User: The target is a fumarylacetoacetase-like C-terminal domain-containing protein: MASFVRQGRKIVAIGRNYAAHAKELNNAVPKEPFFFLKPTSSYMPSGGKFEIPQGIIAHHEVELGVVIGKTGRDISQSDALSHIAGYIDMTARNLQDKVRKAGLPWSAAKGFDTFTPIGSFLPKSDVADPHDLKLTLKINGVTKQDGTTDDMIFRIPRLIEHVSSIMTLEEGDLLLTGTPEGVGPVLPGDKVECSLSTPGGKQLLGLVFEAIERQGGYKFKSDE

The starting design is a 63-residue minibinder: GKEEKDRAFEKLYLFLQETERGREFLREYIREYGLDPDSEYYEKYADADLMKEKYKEWLEANQ

Backbone model:
């Protein structure tokens, strides 16, 4: 539903919510979800152009998005489903390494135009279990990410509980639930395809776009 | 140090990203090594010396 894109006031992006390696998770598993905000001006619809700023290495991160359908705060895990309108397939982009090294604020690093490619909407009634879905990302026909939402460290009810204890989740807001392993760079000229499917292979949602070099705008320069 | 190595890799990567021929090589390098920042192997393959070596080999094979 295109209207949630215009009505929502924020995008909440959960960091590192998938098991990459059992050893790393055992040593560093957080006690609560970690998240960032992205501006809704970062949305880019399927079929659009993902613009890579000059001097930037952009990474692909296929994610399951959760669209909030009912405003609330202090939402319990048991009430979480009643606040969900549905799901979307999406990619978030991250230039976290540049932020860490250059001291750029998270808002600049996460908020570039086109850095939140979004696919079609799937009502929650069409999804029996959002934690039993496959997330796939291909670049130029080659699979780069192929994960299952079953592997989320913090599941959707816990994410909604945590975020809504800090800030009101509003109708139309988007919650990005993390990305499976296989994150990597996207280059100008790459054609990216994301899909959300059942374990049996039935495709439920899709998202396609092409990466290009941004003309003009911000130019990141490392001071060498 | 680690910071100088990371910067050297990023500088080479960005140099290659600027041209179509450089991007052809980068796609091959990424296909082979992945370059997932969360992978335990990332530091091994996000390495300017290794990438320079592979780029020279690639140029020779793709003349």
């Amino acid at each position: 539903m295109a209207s949630f894109v215009r009505q929502g006031r924020k995008i909440v992006a959960i960091g590192r919510n998938y098991a990459a390696h059992a050893k790393e998770l055992n040593n560093a598993v957080p006690k609560e979800p970690f998240f960032f905000l992205k501006p809704t001006s970062s949305y880019m619809p399927s079929g659009g152009k993902f613009e890579i700023p000059q001097g930037i290495i952009a990474h692909h991160e296929v994610e399951l998005g959760v669209v909030i359908g009912k405003t609330g705060r202090d939402i319990s895990q048991s009430d979480a489903l009643s606040h969900i309108a549905g799901y979307i397939d999406m990619t978030a982009r991250n230039l976290q390494d540049k932020v860490r090294k250059a001291g750029l604020p998270w808002s600049a690093a996460k908020g570039f135009d086109t850095f939140t490619p979004i696919g079609s909407f799937l009502p929650k009634s069409d999804v029996a279990d959002p934690h039993d879905l496959k997330l796939t990302l291909k670049i130029n026909g080659v699979t780069k990410q192929d994960g299952t939402t079953d592997d989320m460290i913090f599941r959707i009810p816990r994410l909604i509980e945590h975020v809504s204890s800090i800030m009101t989740l509003e109708e139309g807001d988007l919650l990005l639930t993390g990305t499976p392993e296989g994150v990597g760079p996207v280059l100008p000229g790459d054609k990216v395809e994301c899909s959300l499917s059942t374990p049996g292979g039935k495709q439920l949602l899709g998202l396609v776009f092409e990466a290009i070099e941004r003309q003009g705008g911000y130019k990141f320069k490392s001071d060498e | 140090g680690k910071e100088e190595k990371d910067r050297a890799f990023e500088k080479l990567y960005l140099f290659l990203q600027e041209t179509e021929r450089g991007r052809e090589f980068l796609r091959e390098y990424i296909r082979e090594y992945g370059l997932d920042p969360d992978s335990e192997y990332y530091e091994k393959y996000a390495d300017a010396d290794l990438m320079k070596e592979k780029y020279k080999e690639w140029l020779e094979a793709n003349q």

Where do they meet?

Reply: Two binder helices and the following loop cover target loops around Gly55 to Ile57 and Gly182 to Pro188, a largely nonpolar surface bordered by charged residues. All structures and outcomes here are computed predictions, with no laboratory measurement behind them.

User: The first round changes binder Tyr13 to Phe and Asp38 to Tyr. What happens?

Reply: Tyr13, in helix 1, rests on target Ile57, Pro185 and Leu187, while loop residue Asp38 forms a salt bridge with target Arg16. The variant ranks higher and becomes the baseline, the design that later substitutions build on. Phe13 keeps the same partners, and Tyr38 trades the bridge for packing against target His21 and Val183. Extra burial may help, but neither substitution is tested alone.

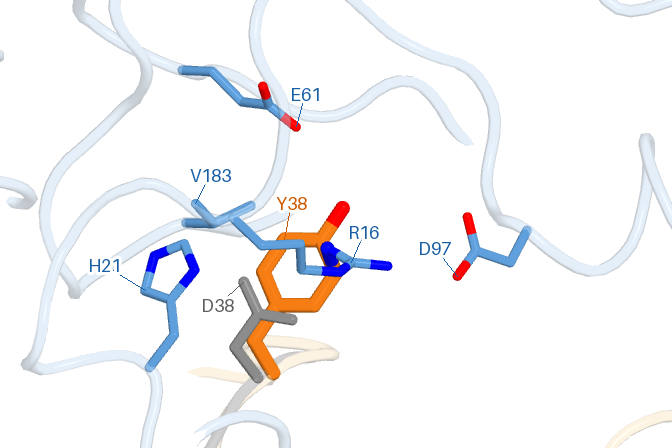
Asp38 to Tyr near target Arg16, His21 and Val183, with the old side chain gray, the new one orange and target residues blue. Only one of the repeated predictions is pictured each time, with dashes for its possible hydrogen bonds; a bond that most other predictions lack is treated as absent in the text.

User: What about Arg31 to Asn, in helix 2?

Reply: Arg31 only grazes target Lys144. This substitution ranks higher and is kept. Asn31 hydrogen-bonds to that lysine, which probably suits a neutral acceptor better than another positive charge.

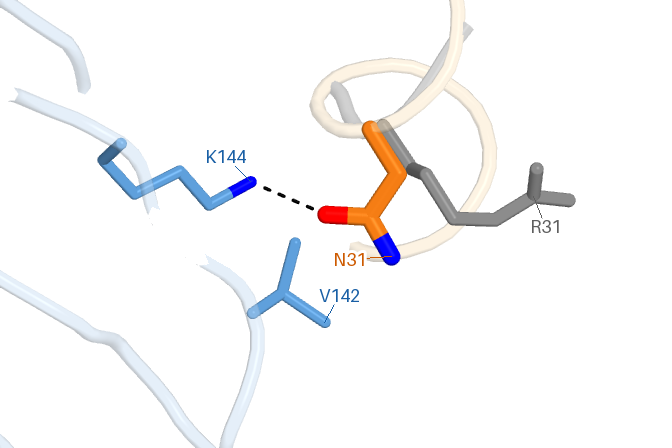
Arg31 to Asn beside target Val142 and Lys144.

User: And Asp6 to Leu with Phe15 to Lys, both in helix 1?

Reply: In the baseline, Asp6 lies against target Lys98 in a salt bridge, and Phe15 has no lasting target contact. The pair ranks higher and carries forward. Neither new residue steadily touches the target, and binder Glu10 now sits near the like-charged target Asp97, so the contacts don't explain the gain.

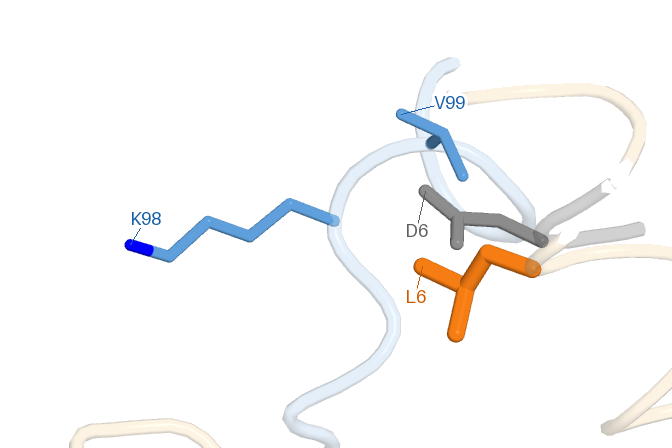
Asp6 to Leu near target Lys98 and Val99.

User: How do Glu10 to Asp and Leu35 to Val fare?

Reply: Glu10, in helix 1, touches target Ile57 and Asp97; loop residue Leu35 leans on target Pro185. The design ranks lower, so the baseline stays. Asp10 keeps Ile57 and gains a hydrogen bond to target Gln96 and a salt bridge to Lys98. However, Val35 hardly reaches the target, and binder Ile30 loses target Leu187. Lost packing may outweigh the polar gains.

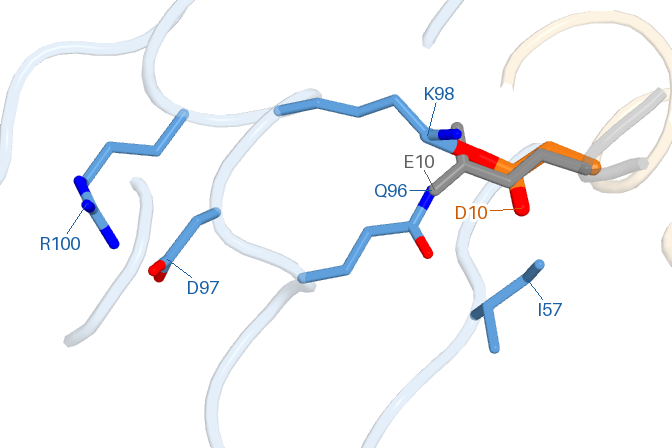
Glu10 to Asp among target Ile57, Gln96, Asp97 and Lys98.

User: What does Lys11 to Glu do?

Reply: Lys11, in helix 1, has no regular target partner. The ranking is about level, and the baseline is retained. Glu11 lies near target Asp223, but any repulsion seems cheap, perhaps because water screens it.

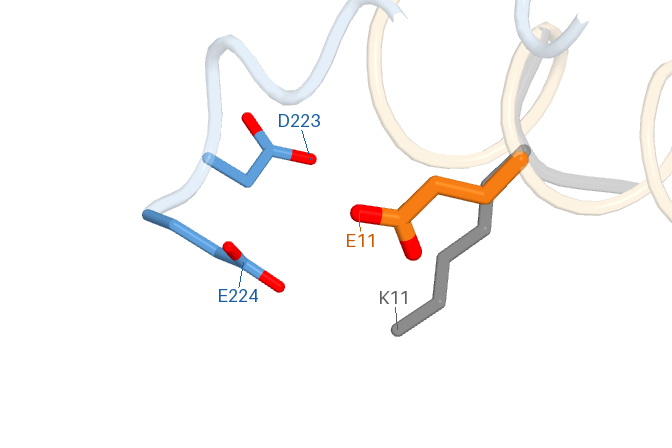
Lys11 to Glu near target Asp223 and Glu224.

User: Suppose the binder loop takes Asp36 to Thr and Tyr38 to Arg?

Reply: Asp36 nestles against target Gly182 and Val183, hydrogen-bonding to their backbone. Tyr38 contacts target His21 and Val183 and hydrogen-bonds to Gln96. This round ranks far lower. Thr36 still bonds to Val183 but loses Gly182, while Arg38 turns to target Leu25, Asn27 and Asp97. Even a salt bridge with Asp97 apparently cannot replace the loop's former fit.

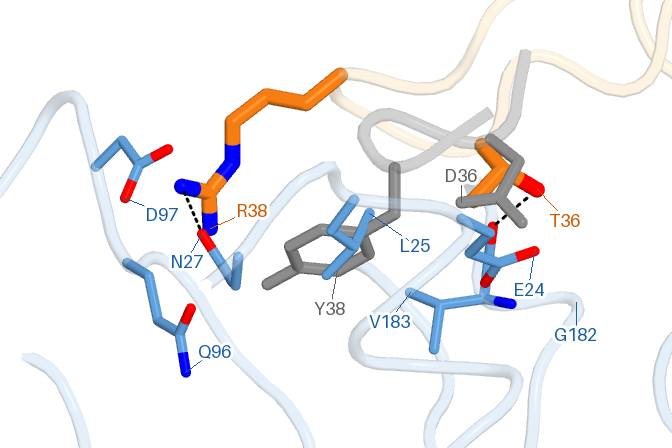
Asp36 to Thr and Tyr38 to Arg, with the old binder laid onto the new pose, near target Asn27, Asp97, Gly182 and Val183.

User: And Arg27 to Ile?

Reply: From helix 2, Arg27 forms a salt bridge with target Asp190 and a hydrogen bond to the backbone of target Pro188. Isoleucine ranks lower. It merely brushes target Asn140, Leu187 and Asp190, and its inability to make either polar link is the likely cost.

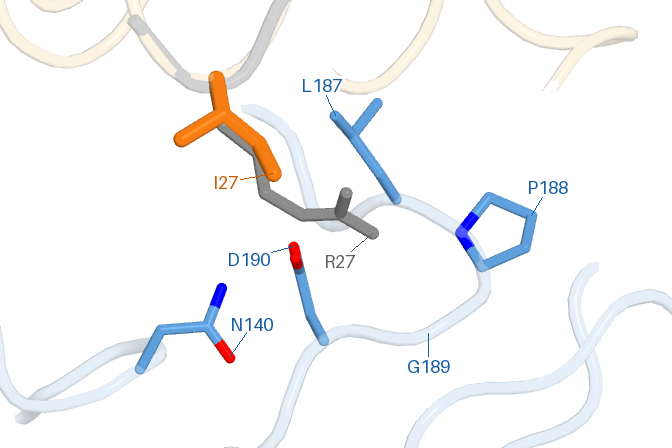
Arg27 to Ile beside target Leu187, Pro188 and Asp190.

User: What comes of Leu6 to Glu with Glu10 to His?

Reply: Leu6 makes no consistent contact, and Glu10 lies against target Ile57 and Asp97. Together the substitutions rank lower. Glu6 skims target Lys98, while His10 touches target Ile57 and hydrogen-bonds to Gln96 and Lys98. The cost may lie in the binder loop, where Tyr38 shifts from target His21 to Arg16 and Asp36 loses its backbone-to-backbone bond with target Val183.

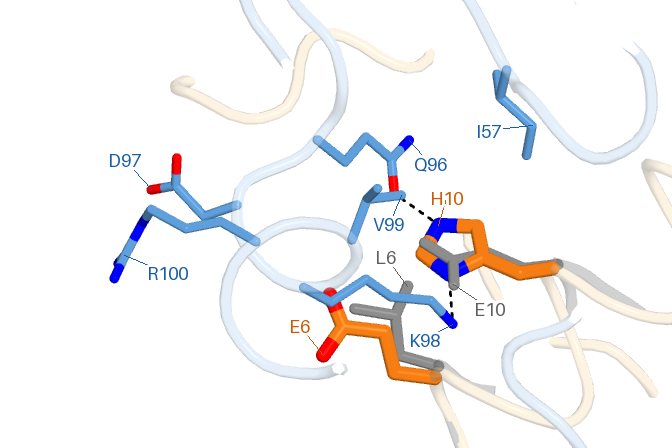
Leu6 to Glu and Glu10 to His near target Ile57, Gln96 and Lys98.

User: How about Leu14 to Val and Arg27 to Val?

Reply: Leu14, in helix 1, covers target Gly55, Ile56 and Ile57; Arg27 holds target Pro188 and Asp190. The result ranks far lower. Val14 loses Ile56, and Val27 only grazes target Leu187. Valine is probably too short at both sites, and it cannot supply arginine's polar links.

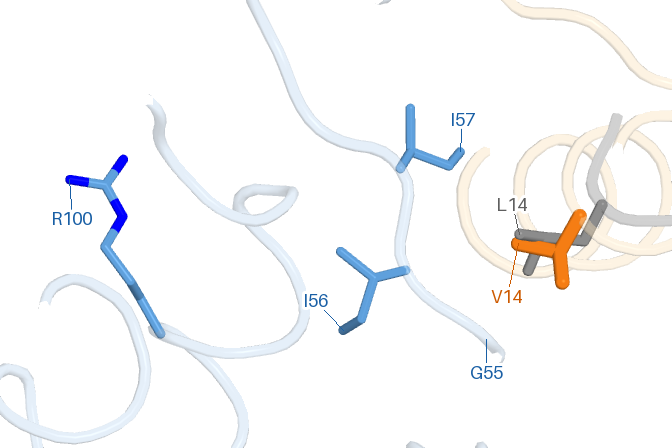
Leu14 to Val beside target Gly55, Ile56 and Ile57.

User: And Leu14 to Tyr with Arg27 to Met?

Reply: Again, Leu14 starts on target Gly55 to Ile57, and Arg27 on target Pro188 and Asp190. This combination ranks far lower. The binder cannot be placed reliably, so its contacts are unknown. Crowding by tyrosine and loss of the positive charge are plausible causes.

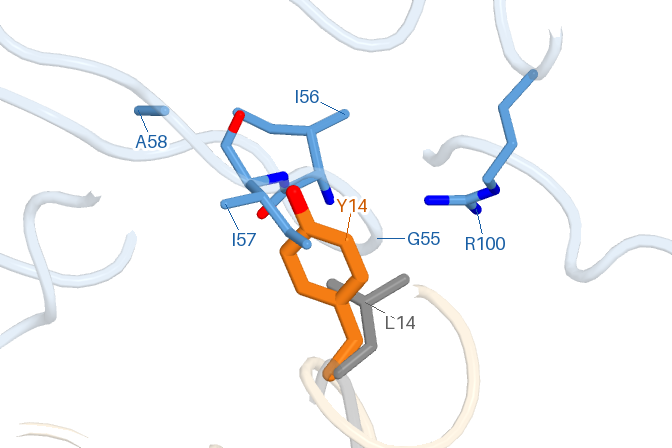
Leu14 to Tyr, with the variant laid onto the earlier design's pose, near target Gly55, Ile56 and Ile57.

User: What follows from Gln17 to Ala and Asn31 to Glu?

Reply: Gln17, in helix 1, hydrogen-bonds to the backbone of target Ile56 and lies against Leu187 and Pro188. Asn31 bonds to target Lys144. The variant ranks lower. Both new residues make only glancing contact, and Glu31 forms no salt bridge despite the nearby lysine. The missing hydrogen bonds and looser packing may both contribute.

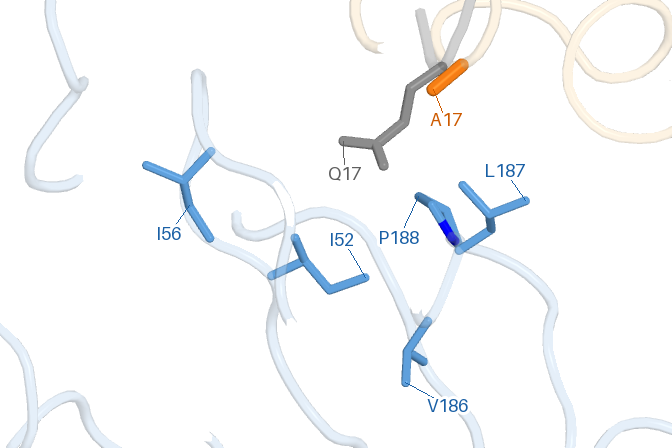
Gln17 to Ala among target Ile56, Leu187 and Pro188.

User: What about Phe13 to Asp with Arg27 to Lys?

Reply: Phe13 sits on target Ile57, Pro185 and Leu187, while Arg27 links to target Pro188 and Asp190. The pair ranks far lower, and no dependable binding arrangement emerges. Aspartate probably suits that nonpolar patch poorly, though its effect cannot be separated from lysine's.

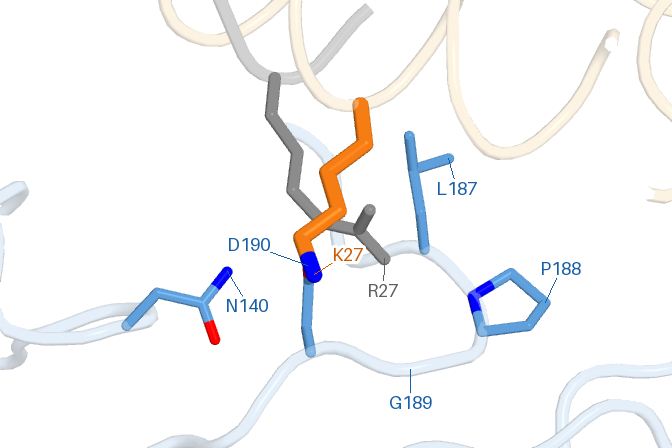
Arg27 to Lys near target Pro188 and Asp190.

User: And Gln17 to Met with Glu40 to Lys?

Reply: Gln17 spans target Ile56, Leu187 and Pro188; loop residue Glu40 has no stable partner in the baseline. The design ranks about the same and is not adopted. Met17 keeps the packing without the hydrogen bond, Lys40 stays free, and binder Tyr38 gains a hydrogen bond to target Asn94. Filling the space at position 17 may matter more than bonding there.

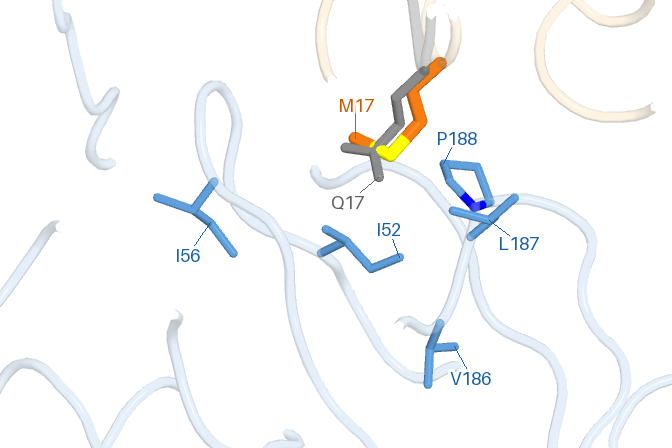
Gln17 to Met among target Ile56, Leu187 and Pro188.

User: How does Asp36 to Met do alone?

Reply: Asp36 hydrogen-bonds to the target backbone at Gly182 and Val183. With methionine, the design ranks far lower. Met36 touches Gly182 without those bonds, while binder Leu35 loses target Pro185 and binder Tyr38 loses target Val183. This suggests that the compact carboxylate anchors the surrounding loop.

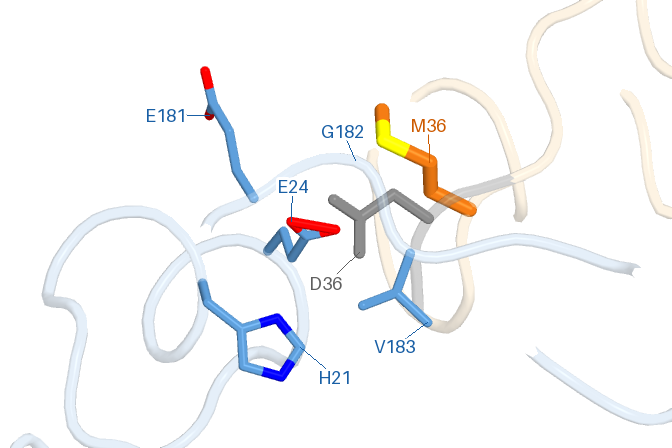
Asp36 to Met beside target Gly182 and Val183.

User: What of Arg7 to Glu and Leu14 to Phe?

Reply: Arg7, in helix 1, just reaches target Asp223, and Leu14 covers target Gly55 to Ile57. This round ranks lower. Phe14 keeps those partners, but Glu7 presses against the like-charged Asp223. Binder Glu10 also loses target Ile57, and Asp36 loses its backbone-to-backbone bond with target Val183. Repulsion, the bulkier ring or both could be responsible.

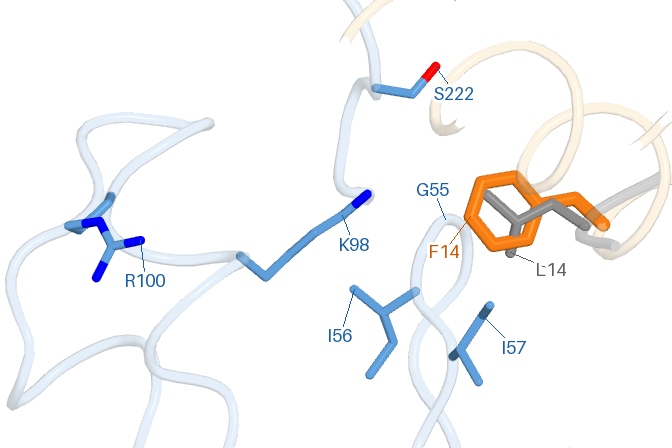
Leu14 to Phe beside target Gly55, Ile56 and Ile57.

User: Which design comes out best overall?

Reply: The baseline from the third round, which ranks far higher than the start and has a confidently predicted interface. It carries Asp6 to Leu, Tyr13 to Phe, Phe15 to Lys, Arg31 to Asn and Asp38 to Tyr.

Its sequence is: GKEEKLRAFEKLFLKLQETERGREFLREYINEYGLDPYSEYYEKYADADLMKEKYKEWLEANQ

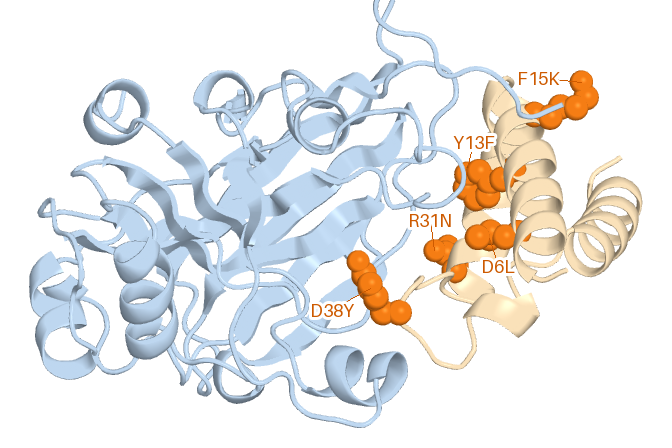
The whole final complex, with the target pale blue, the binder pale orange and side chains that differ from the start as orange spheres.

User: So what does this target want from a binder?

Reply: The predictions favor a nonpolar center, with binder Phe13, Leu14, Leu26, Ile30 and Leu35 covering the target around Ile57, Pro185 and Leu187. Tyr38 extends that packing to target His21 and Val183, and binder position 17 appears to accept glutamine or methionine.

Single substitutions give the clearest support for the binder's polar anchors: Asp36 for the target backbone at Gly182 and Val183, Arg27 for target Pro188 and Asp190, and Asn31 for target Lys144.

The predictions disfavor nonpolar replacements at binder positions 27 and 36. Paired substitutions also caution, less directly, against charge at 13, resizing Leu14, shortening 17 or 35, and arginine at 38. New polar contacts at the edge seem a poor trade when they loosen the central packing or the anchored loop.